Student: An arginine sits on a strand in the middle of this site, offering both its backbone and its long side chain to a binder. The target is a YbaB/EbfC family nucleoid-associated protein from Actinomadura, and the binder is a nanobody, numbered sequentially along its chain.

Target: MLETERAVTDYVNQLSNLGNEQRLIRITQKIRPGLGTIEVDGDGRLLHVSLDRDALMTSDRKALGRRILEALAAARTEASAHYKQEAARITRRNRV

Starting nanobody: QVQLQESGGGLVQAGGSLRLSCAASEHTDDIKTSGWFRQAPGKEREFVAAINSSSDITYYADSVKGRFTISRDNAKRTQYLQMSSLKPEDTAVYYCAASRRSFISLSSSGYDYWGQGTQVTVSS

Folding the sequences together gives this model.
């Protein structure tokens, strides 16, 4: 294997490994105000929603869907930011 | 420099309980996530539990859910793993871990600081 071909293969493997590691990240965001939590992985996949029954009984339920979507968007933004940061780090390491 | 030290390991009969402690050598606001991994002989190190230091949100491996509880005492710079209903399969060296990132990771590569490990042996 030529040196240049090995360097490209190593870079691609680092990015592939980053993708695998990203799926093992768990991000939890609170559903405001104190209504529960949502959990996503590093790819932004929704894994779990936990709702506080007592809090729901005393809240404006018409806003619940919007609050959940806000928490999900925040979690997905956090996941994307982490991926971008690590990918940029890998790219910098592989520039000569 | 942060160093982590585990304690509380030992020999216990199946069905028993142990409480592991992990003390940090110095307090630092940089630590955002704390957790535990374990490694049985001949196996890879595996995720057990983690806690986010600011939200107190916890995450557990499926194999320990309902039996183990992770907690923190920020004033003492210590985290704890309360283990109950222990099984022979829980026998391993338990490692304390901590991360500067706010994300819980199921991978050991997501953690910046590690303890030296404490042995837990569960006899049948």
């Amino acid at each position: 294997m030529l040196e240049t071909e090995r360097a490209v293969t190593d870079y691609v493997n680092q990015l592939s490994n980053l993708g695998n590691e990203q799926r093992l990240i768990r991000i939890t965001q609170k559903i405001r105000p104190g209504l529960g939590t949502i959990e996503v992985d590093g790819d932004g996949r929704l894994l779990h929603v936990s709702l506080d029954r007592d809090a729901l009984m005393t809240s404006d339920r018409k806003a619940l869907g919007r609050r959940i979507l806000e928490a999900l968007a925040a979690a997905r933004t956090e996941a994307s930011a982490h991926y971008k940061q690590e990918a940029a780090r890998i790219t910098r390491r592989n520039r000569v | 420099q942060v160093q982590l030290q585990e304690s509380g390991g030992g020999l216990v009969q199946a069905g028993g309980s142990l409480r592991l402690s992990c003390a940090a050598s110095e307090h630092t606001d940089d630590i955002k996530t704390s957790g535990w991994f374990r490694q049985a002989p001949g196996k890879e190190r595996e995720f057990v539990a983690a806690i986010n230091s600011s939200s107190d949100i916890t995450y557990y491996a499926d194999s320990v859910k309902g039996r183990f509880t992770i907690s923190r005492d920020n004033a003492k710079r210590t985290q704890y793993l309360q283990m109950s209903s222990l099984k022979p399969e829980d026998t391993a060296v338990y490692y304390c871990a901590a991360s500067r990132r706010s994300f819980i990771s199921l991978s050991s590569s997501g953690y910046d600081y590690w303890g030296q490990g404490t042995q837990v042996t569960v006899s049948s």

How do they meet?

Tutor: The nanobody's CDR3 pairs backbone to backbone with that arginine, Arg26, and with the target's Leu24, while CDR2 lies against the target's Thr28 and Glu39. All the structures and binding effects we discuss are computed, not measured.

Student: What does changing the binder's Ser109 to Lys do in CDR3?

Tutor: Predicted affinity increases. Serine hydrogen-bonds to Glu21 on a target helix, whereas lysine rests against it. A positive charge near that acid plausibly helps, although no salt bridge appears here. This design becomes the current lead.

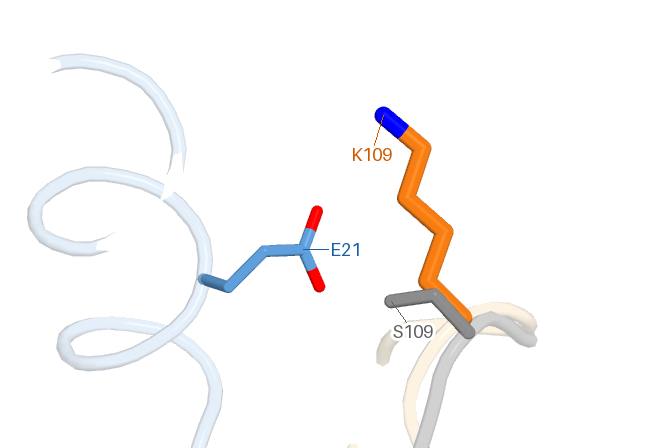
Ser109 to Lys beside Glu21, with the old side chain gray, the new one orange and target residues blue. Only one of the repeated predictions is pictured each time, with dashes for its possible hydrogen bonds; only those that persist from model to model count as bonds in the text.

Student: And Ile104 to Val, also in CDR3?

Tutor: Predicted affinity is essentially unchanged, so isoleucine stays. Both residues make the backbone hydrogen bond to the target's Arg26, and valine adds some packing against it. The main chain seems to do the work here.

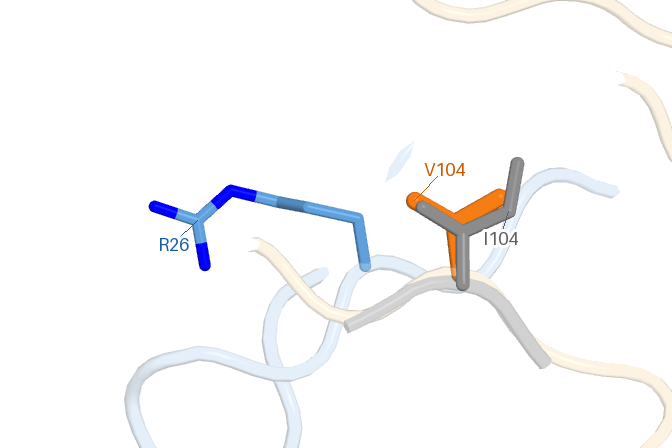
Ile104 to Val, with the target's Arg26.

Student: What about Ser107 to Asn, further along that loop?

Tutor: Predicted affinity decreases sharply, and the change is dropped. Asparagine still touches the target's Leu24 but loses serine's hydrogen bond to Glu21. Although polar, it probably cannot place its donor where the short hydroxyl sits.

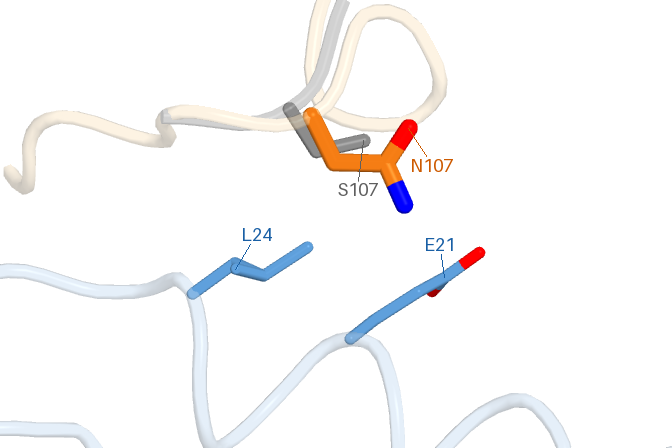
Ser107 to Asn, with the target's Glu21 and Leu24.

Student: In CDR2, how does Tyr59 to Glu fare?

Tutor: It is predicted to improve binding and joins the current lead. Tyrosine packs against and hydrogen-bonds to the target's Arg26 and Glu39. Glutamate keeps only the Arg26 packing and sits near the like charge of Glu39. Attraction to the arginine may contribute, but the contacts do not really explain the gain.

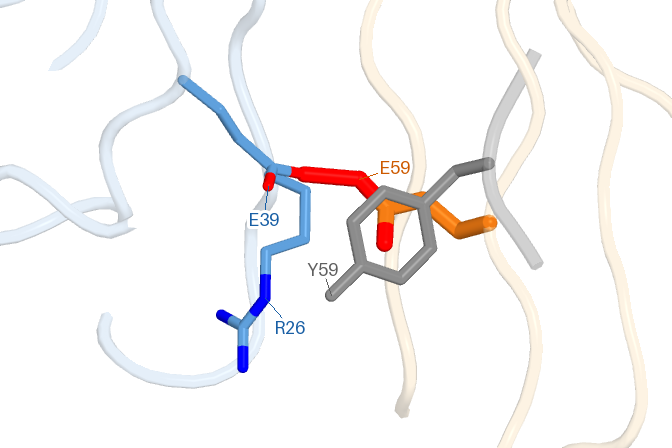
Tyr59 to Glu, with the target's Arg26 and Glu39.

Student: Does Arg101 to Lys in CDR3 matter?

Tutor: Predicted binding holds steady, and arginine remains. In the current lead it only grazes the target's helical His82 and Glu86, and lysine grazes His82 alone, so little appears to be at stake.

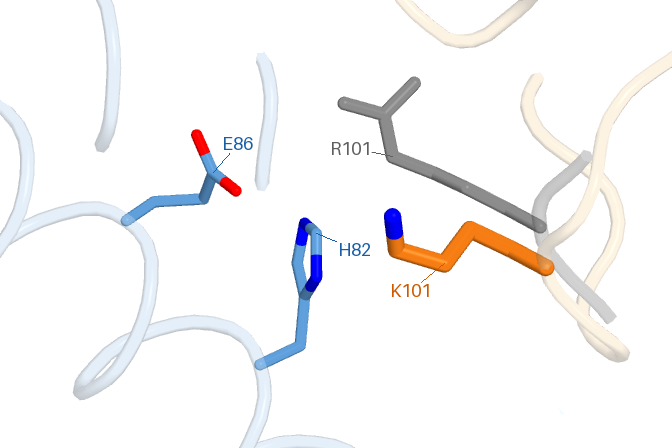
Arg101 to Lys, with the target's His82 and Glu86.

Student: What happens with Leu106 to Val in CDR3?

Tutor: That is predicted to impair binding, so leucine stays. Both make the backbone bond to the target's Leu24 and pack against Leu24 and Arg26. The shorter valine may fit less snugly, though the contacts show no difference.

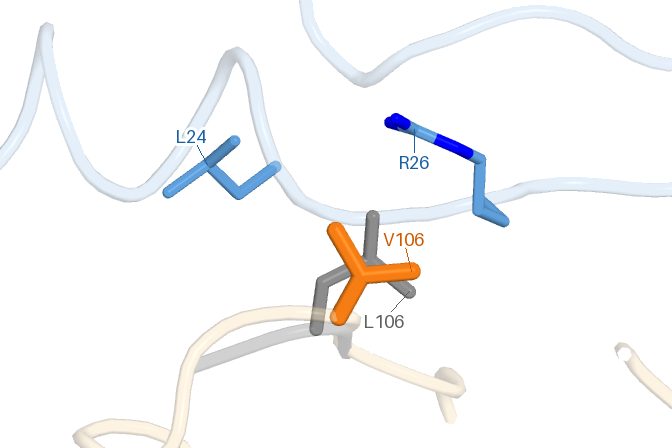
Leu106 to Val, with the target's Leu24 and Arg26.

Student: Suppose Ser54 to Arg and Ser55 to Thr in CDR2 accompany Ile104 to Val?

Tutor: Predicted affinity stays about level, and none is kept. Neither serine has a stable target contact, and nor does Arg54. Thr55 just brushes the target's Lys30, Val104 retains the backbone bond, and the binder's Ile57 gains contact with the target's Thr37.

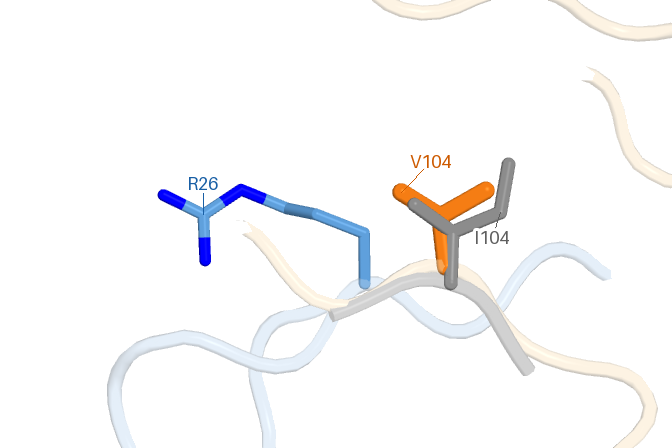
Ile104 to Val within this combination, with the target's Arg26.

Student: And Ser107 to Met?

Tutor: Predicted affinity decreases, so serine remains. Methionine lies against the target's Glu21 and Leu24 but cannot replace the hydroxyl's hydrogen bond. The binder's Lys109 gains a salt bridge to Glu21, apparently without making up the loss.

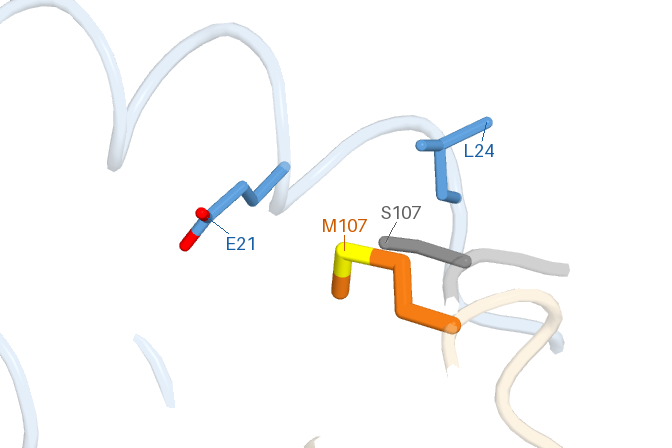
Ser107 to Met, with the target's Glu21 and Leu24.

Student: How about Leu106 to Met?

Tutor: This is predicted to impair binding and is set aside. Methionine keeps the backbone bond and packing with the target's Leu24 but loses Arg26. Together with the valine result, this suggests that leucine's shape matters beyond being hydrophobic.

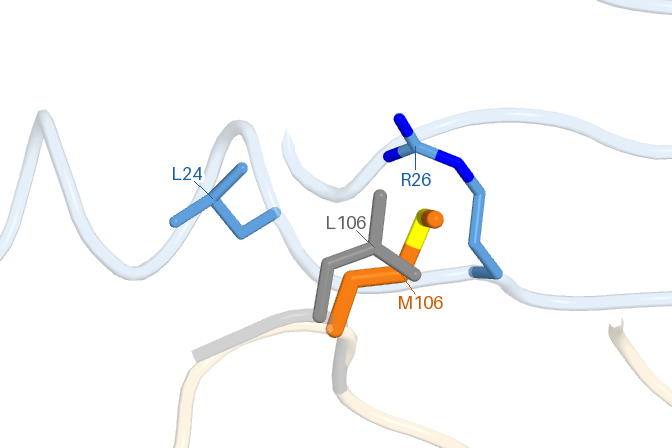
Leu106 to Met, with the target's Leu24 and Arg26.

Student: What of Arg101 to Ile, Phe103 to Met and Ser105 to Asn, all in CDR3?

Tutor: Together they decrease predicted affinity, and the current lead stands. Phe103 packs against the target's Ile25 and His82, and methionine also reaches Ile27 and Glu78. Ile101 only skims His82, Asn105 settles against Ile25, and the binder's Lys109 leaves Glu21. Losing the aromatic ring might hurt, but no change is isolated.

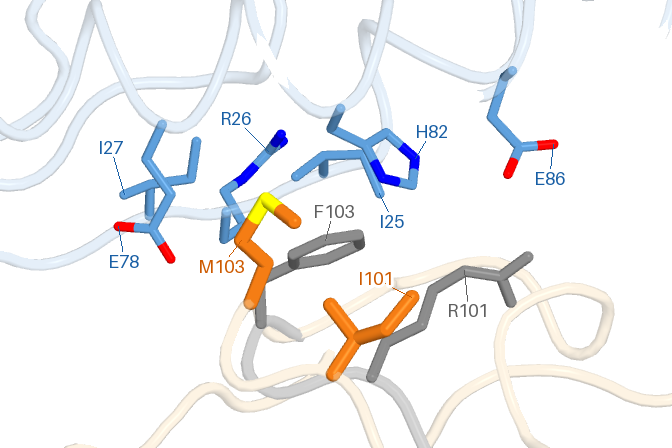
Phe103 to Met and Arg101 to Ile, with the target's Ile25, Arg26, Ile27, Glu78, His82 and Glu86.

Student: And Ile57 to Pro, Glu59 to Ala and Arg101 to Asn?

Tutor: Predicted affinity hardly moves, so none carries forward. Proline packs on the target's Thr28 as isoleucine does, while Ala59 and Asn101 have no lasting target contact. Glutamate at 59 therefore looks dispensable, unless the changes offset one another.

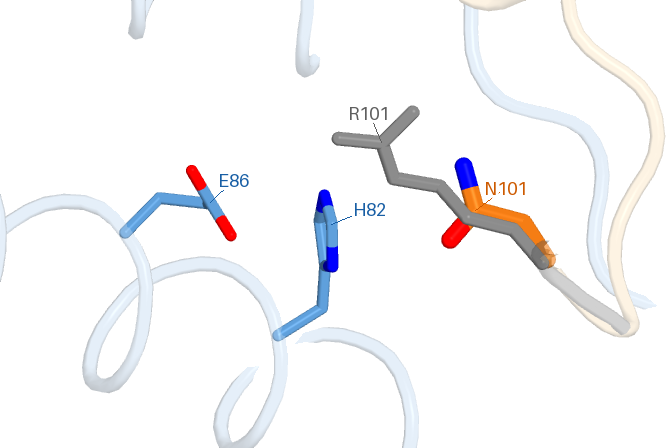
Arg101 to Asn, with the target's His82 and Glu86.

Student: What about Ser54 to Arg, Ser55 to Thr and Ile57 to Thr?

Tutor: The combination is predicted to improve binding and becomes the current lead. Where the serines had no stable contacts, Arg54 now hydrogen-bonds to the backbone of the target's Thr28 and forms a salt bridge with Glu78, and Thr55 bonds to Thr28. Thr57 adds a Thr28 hydrogen bond and Thr37 packing to isoleucine's contact, and the binder's Asn52 also bonds to Thr28. Arg54 and Thr55 brought no gain alongside Ile57 and Val104, so Thr57 may enable this polar network, though it is never tested alone.

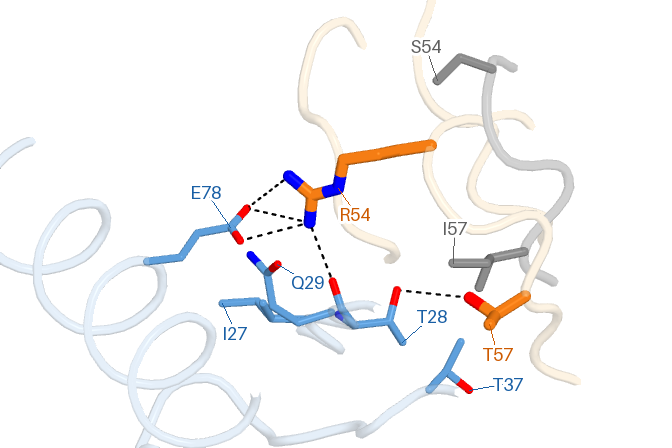
Ile57 to Thr and Ser54 to Arg, with the target's Ile27, Thr28, Gln29, Thr37 and Glu78.

Student: Then what does Thr57 to Asp do?

Tutor: Predicted affinity decreases, and threonine stays. Aspartate still touches the target's Thr28 but loses the hydrogen bond and the Thr37 contact. The binder's Asn52 and Arg54 lose their bonds too, which suggests these interactions depend on one another.

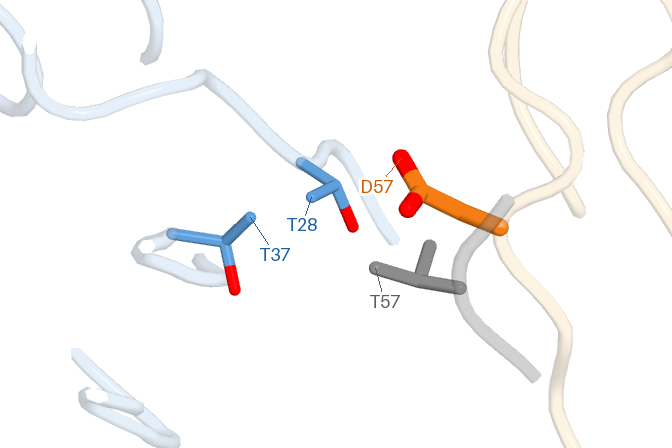
Thr57 to Asp, with the target's Thr28 and Thr37.

Student: And Arg101 to Tyr?

Tutor: No real difference in binding is predicted, so arginine is retained. In the current lead it packs against and hydrogen-bonds to the target's His82 and forms a salt bridge with Glu86, but sits near the positive Arg89. Tyrosine keeps only the His82 packing. Lost attraction and relieved repulsion may cancel.

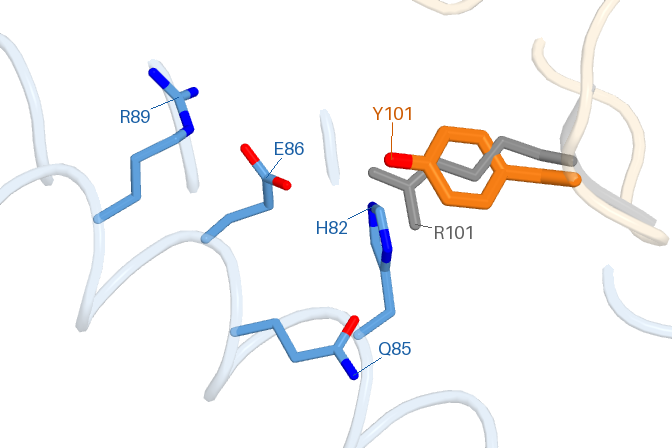
Arg101 to Tyr, with the target's His82, Gln85, Glu86 and Arg89.

Student: How do Phe103 to Tyr, Ser105 to Asn and Ser107 to Ile fare together?

Tutor: They are predicted to impair binding and are discarded. Tyr103 keeps the ring's packing and adds a hydrogen bond to the target's His82, and Asn105 leans on Ile25. Ile107 touches Glu21 but loses the hydrogen bond and the Leu24 contact. Elsewhere in the binder, Ser102 bonds to Glu78 and Lys109 to Glu21, while Arg101 loses its His82 packing and Glu86 salt bridge. The earlier single changes make position 107 a likely cause, though it is not isolated here.

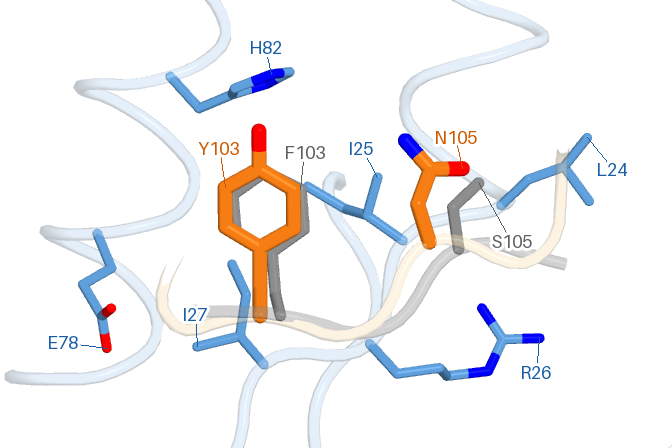
Phe103 to Tyr and Ser105 to Asn, with the target's Leu24, Ile25, Arg26, Ile27, Glu78 and His82.

Student: What about Ile104 to Lys, Leu106 to Glu and Ser107 to Arg?

Tutor: Predicted affinity decreases steeply, and the current lead stands. The complex cannot be modelled reliably, so the new contacts are unknown. Three charges in the stretch that pairs with the target's Leu24 and Arg26 plausibly disrupt its fit.

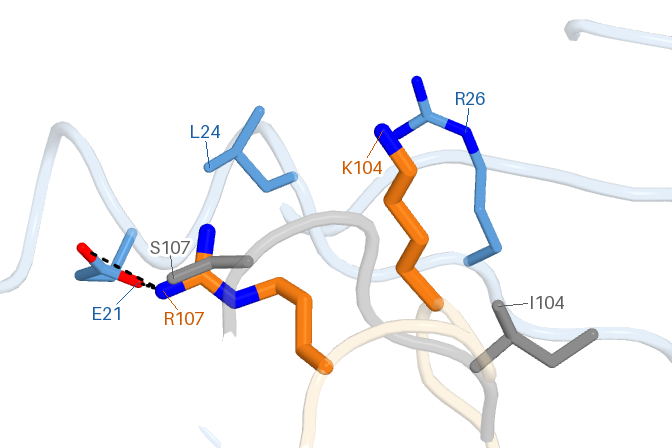
Ile104 to Lys and Ser107 to Arg, with the target's Glu21, Leu24 and Arg26.

Student: And Ser105 to Ala?

Tutor: Predicted binding is much the same, and serine stays. Either residue makes only glancing contact with the target's Leu24 and Ile25, so this hydroxyl seems to contribute little.

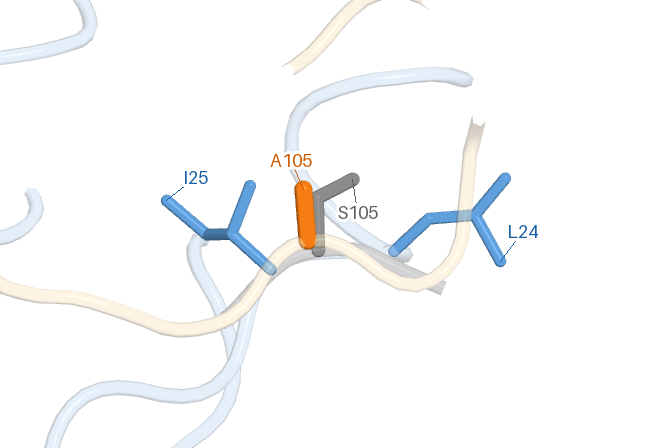
Ser105 to Ala, with the target's Leu24 and Ile25.

Student: What does Phe103 to Gly do?

Tutor: It is predicted to impair binding severely and is not kept. The ring packs against the target's Ile25, Ile27 and His82, which glycine scarcely reaches. The binder's Asn52 and Arg54 also lose their bonds, so the ring probably anchors both loops.

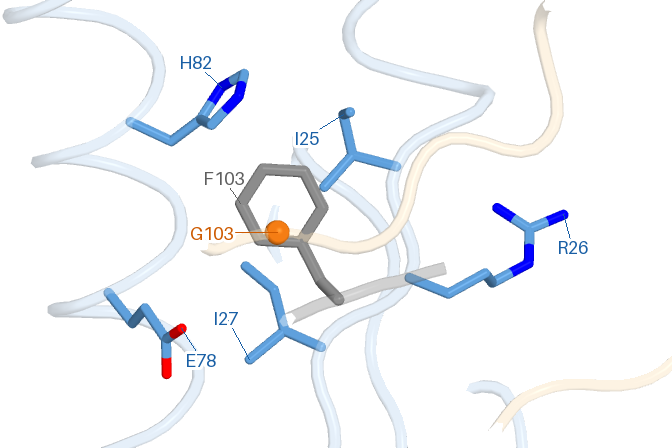
Phe103 to Gly, with the target's Ile25, Arg26, Ile27, Glu78 and His82.

Student: Which design is best overall?

Tutor: The one carrying Ser54 to Arg, Ser55 to Thr, Ile57 to Thr, Tyr59 to Glu and Ser109 to Lys. Its predicted affinity is far above the starting design's, and its interface is confidently modelled.

Final nanobody: QVQLQESGGGLVQAGGSLRLSCAASEHTDDIKTSGWFRQAPGKEREFVAAINSRTDTTEYADSVKGRFTISRDNAKRTQYLQMSSLKPEDTAVYYCAASRRSFISLSSKGYDYWGQGTQVTVSS

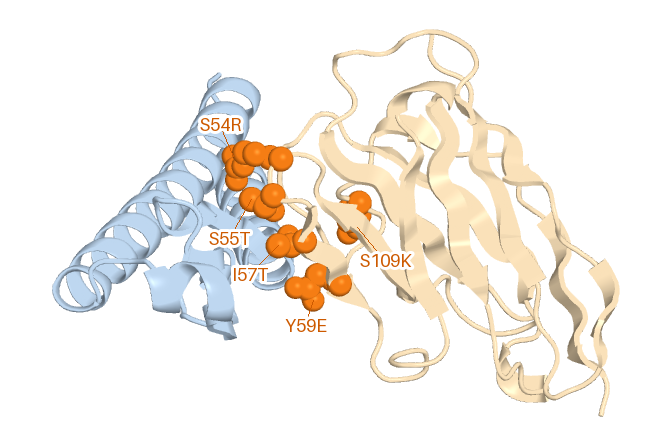
The whole final complex, with the target pale blue, the binder pale orange and side chains that differ from the start as orange spheres.

Student: So what does this target want from a binder?

Tutor: The predictions favor a CDR3 whose backbone at 104 and 106 pairs with the target's Arg26 and Leu24. They favor phenylalanine at 103 against Ile25, Ile27 and His82, leucine at 106, and a small hydroxyl at 107 with lysine at 109 facing Glu21. In CDR2, they favor Asn52, Arg54, Thr55 and Thr57 bonding together to the target's Thr28, with Arg54 also reaching Glu78. Glutamate is preferred to tyrosine at 59, while 101 and 105 tolerate some variation. They argue against removing the ring at 103, reshaping Leu106, enlarging Ser107, placing aspartate at 57, or crowding charges into the backbone-paired stretch.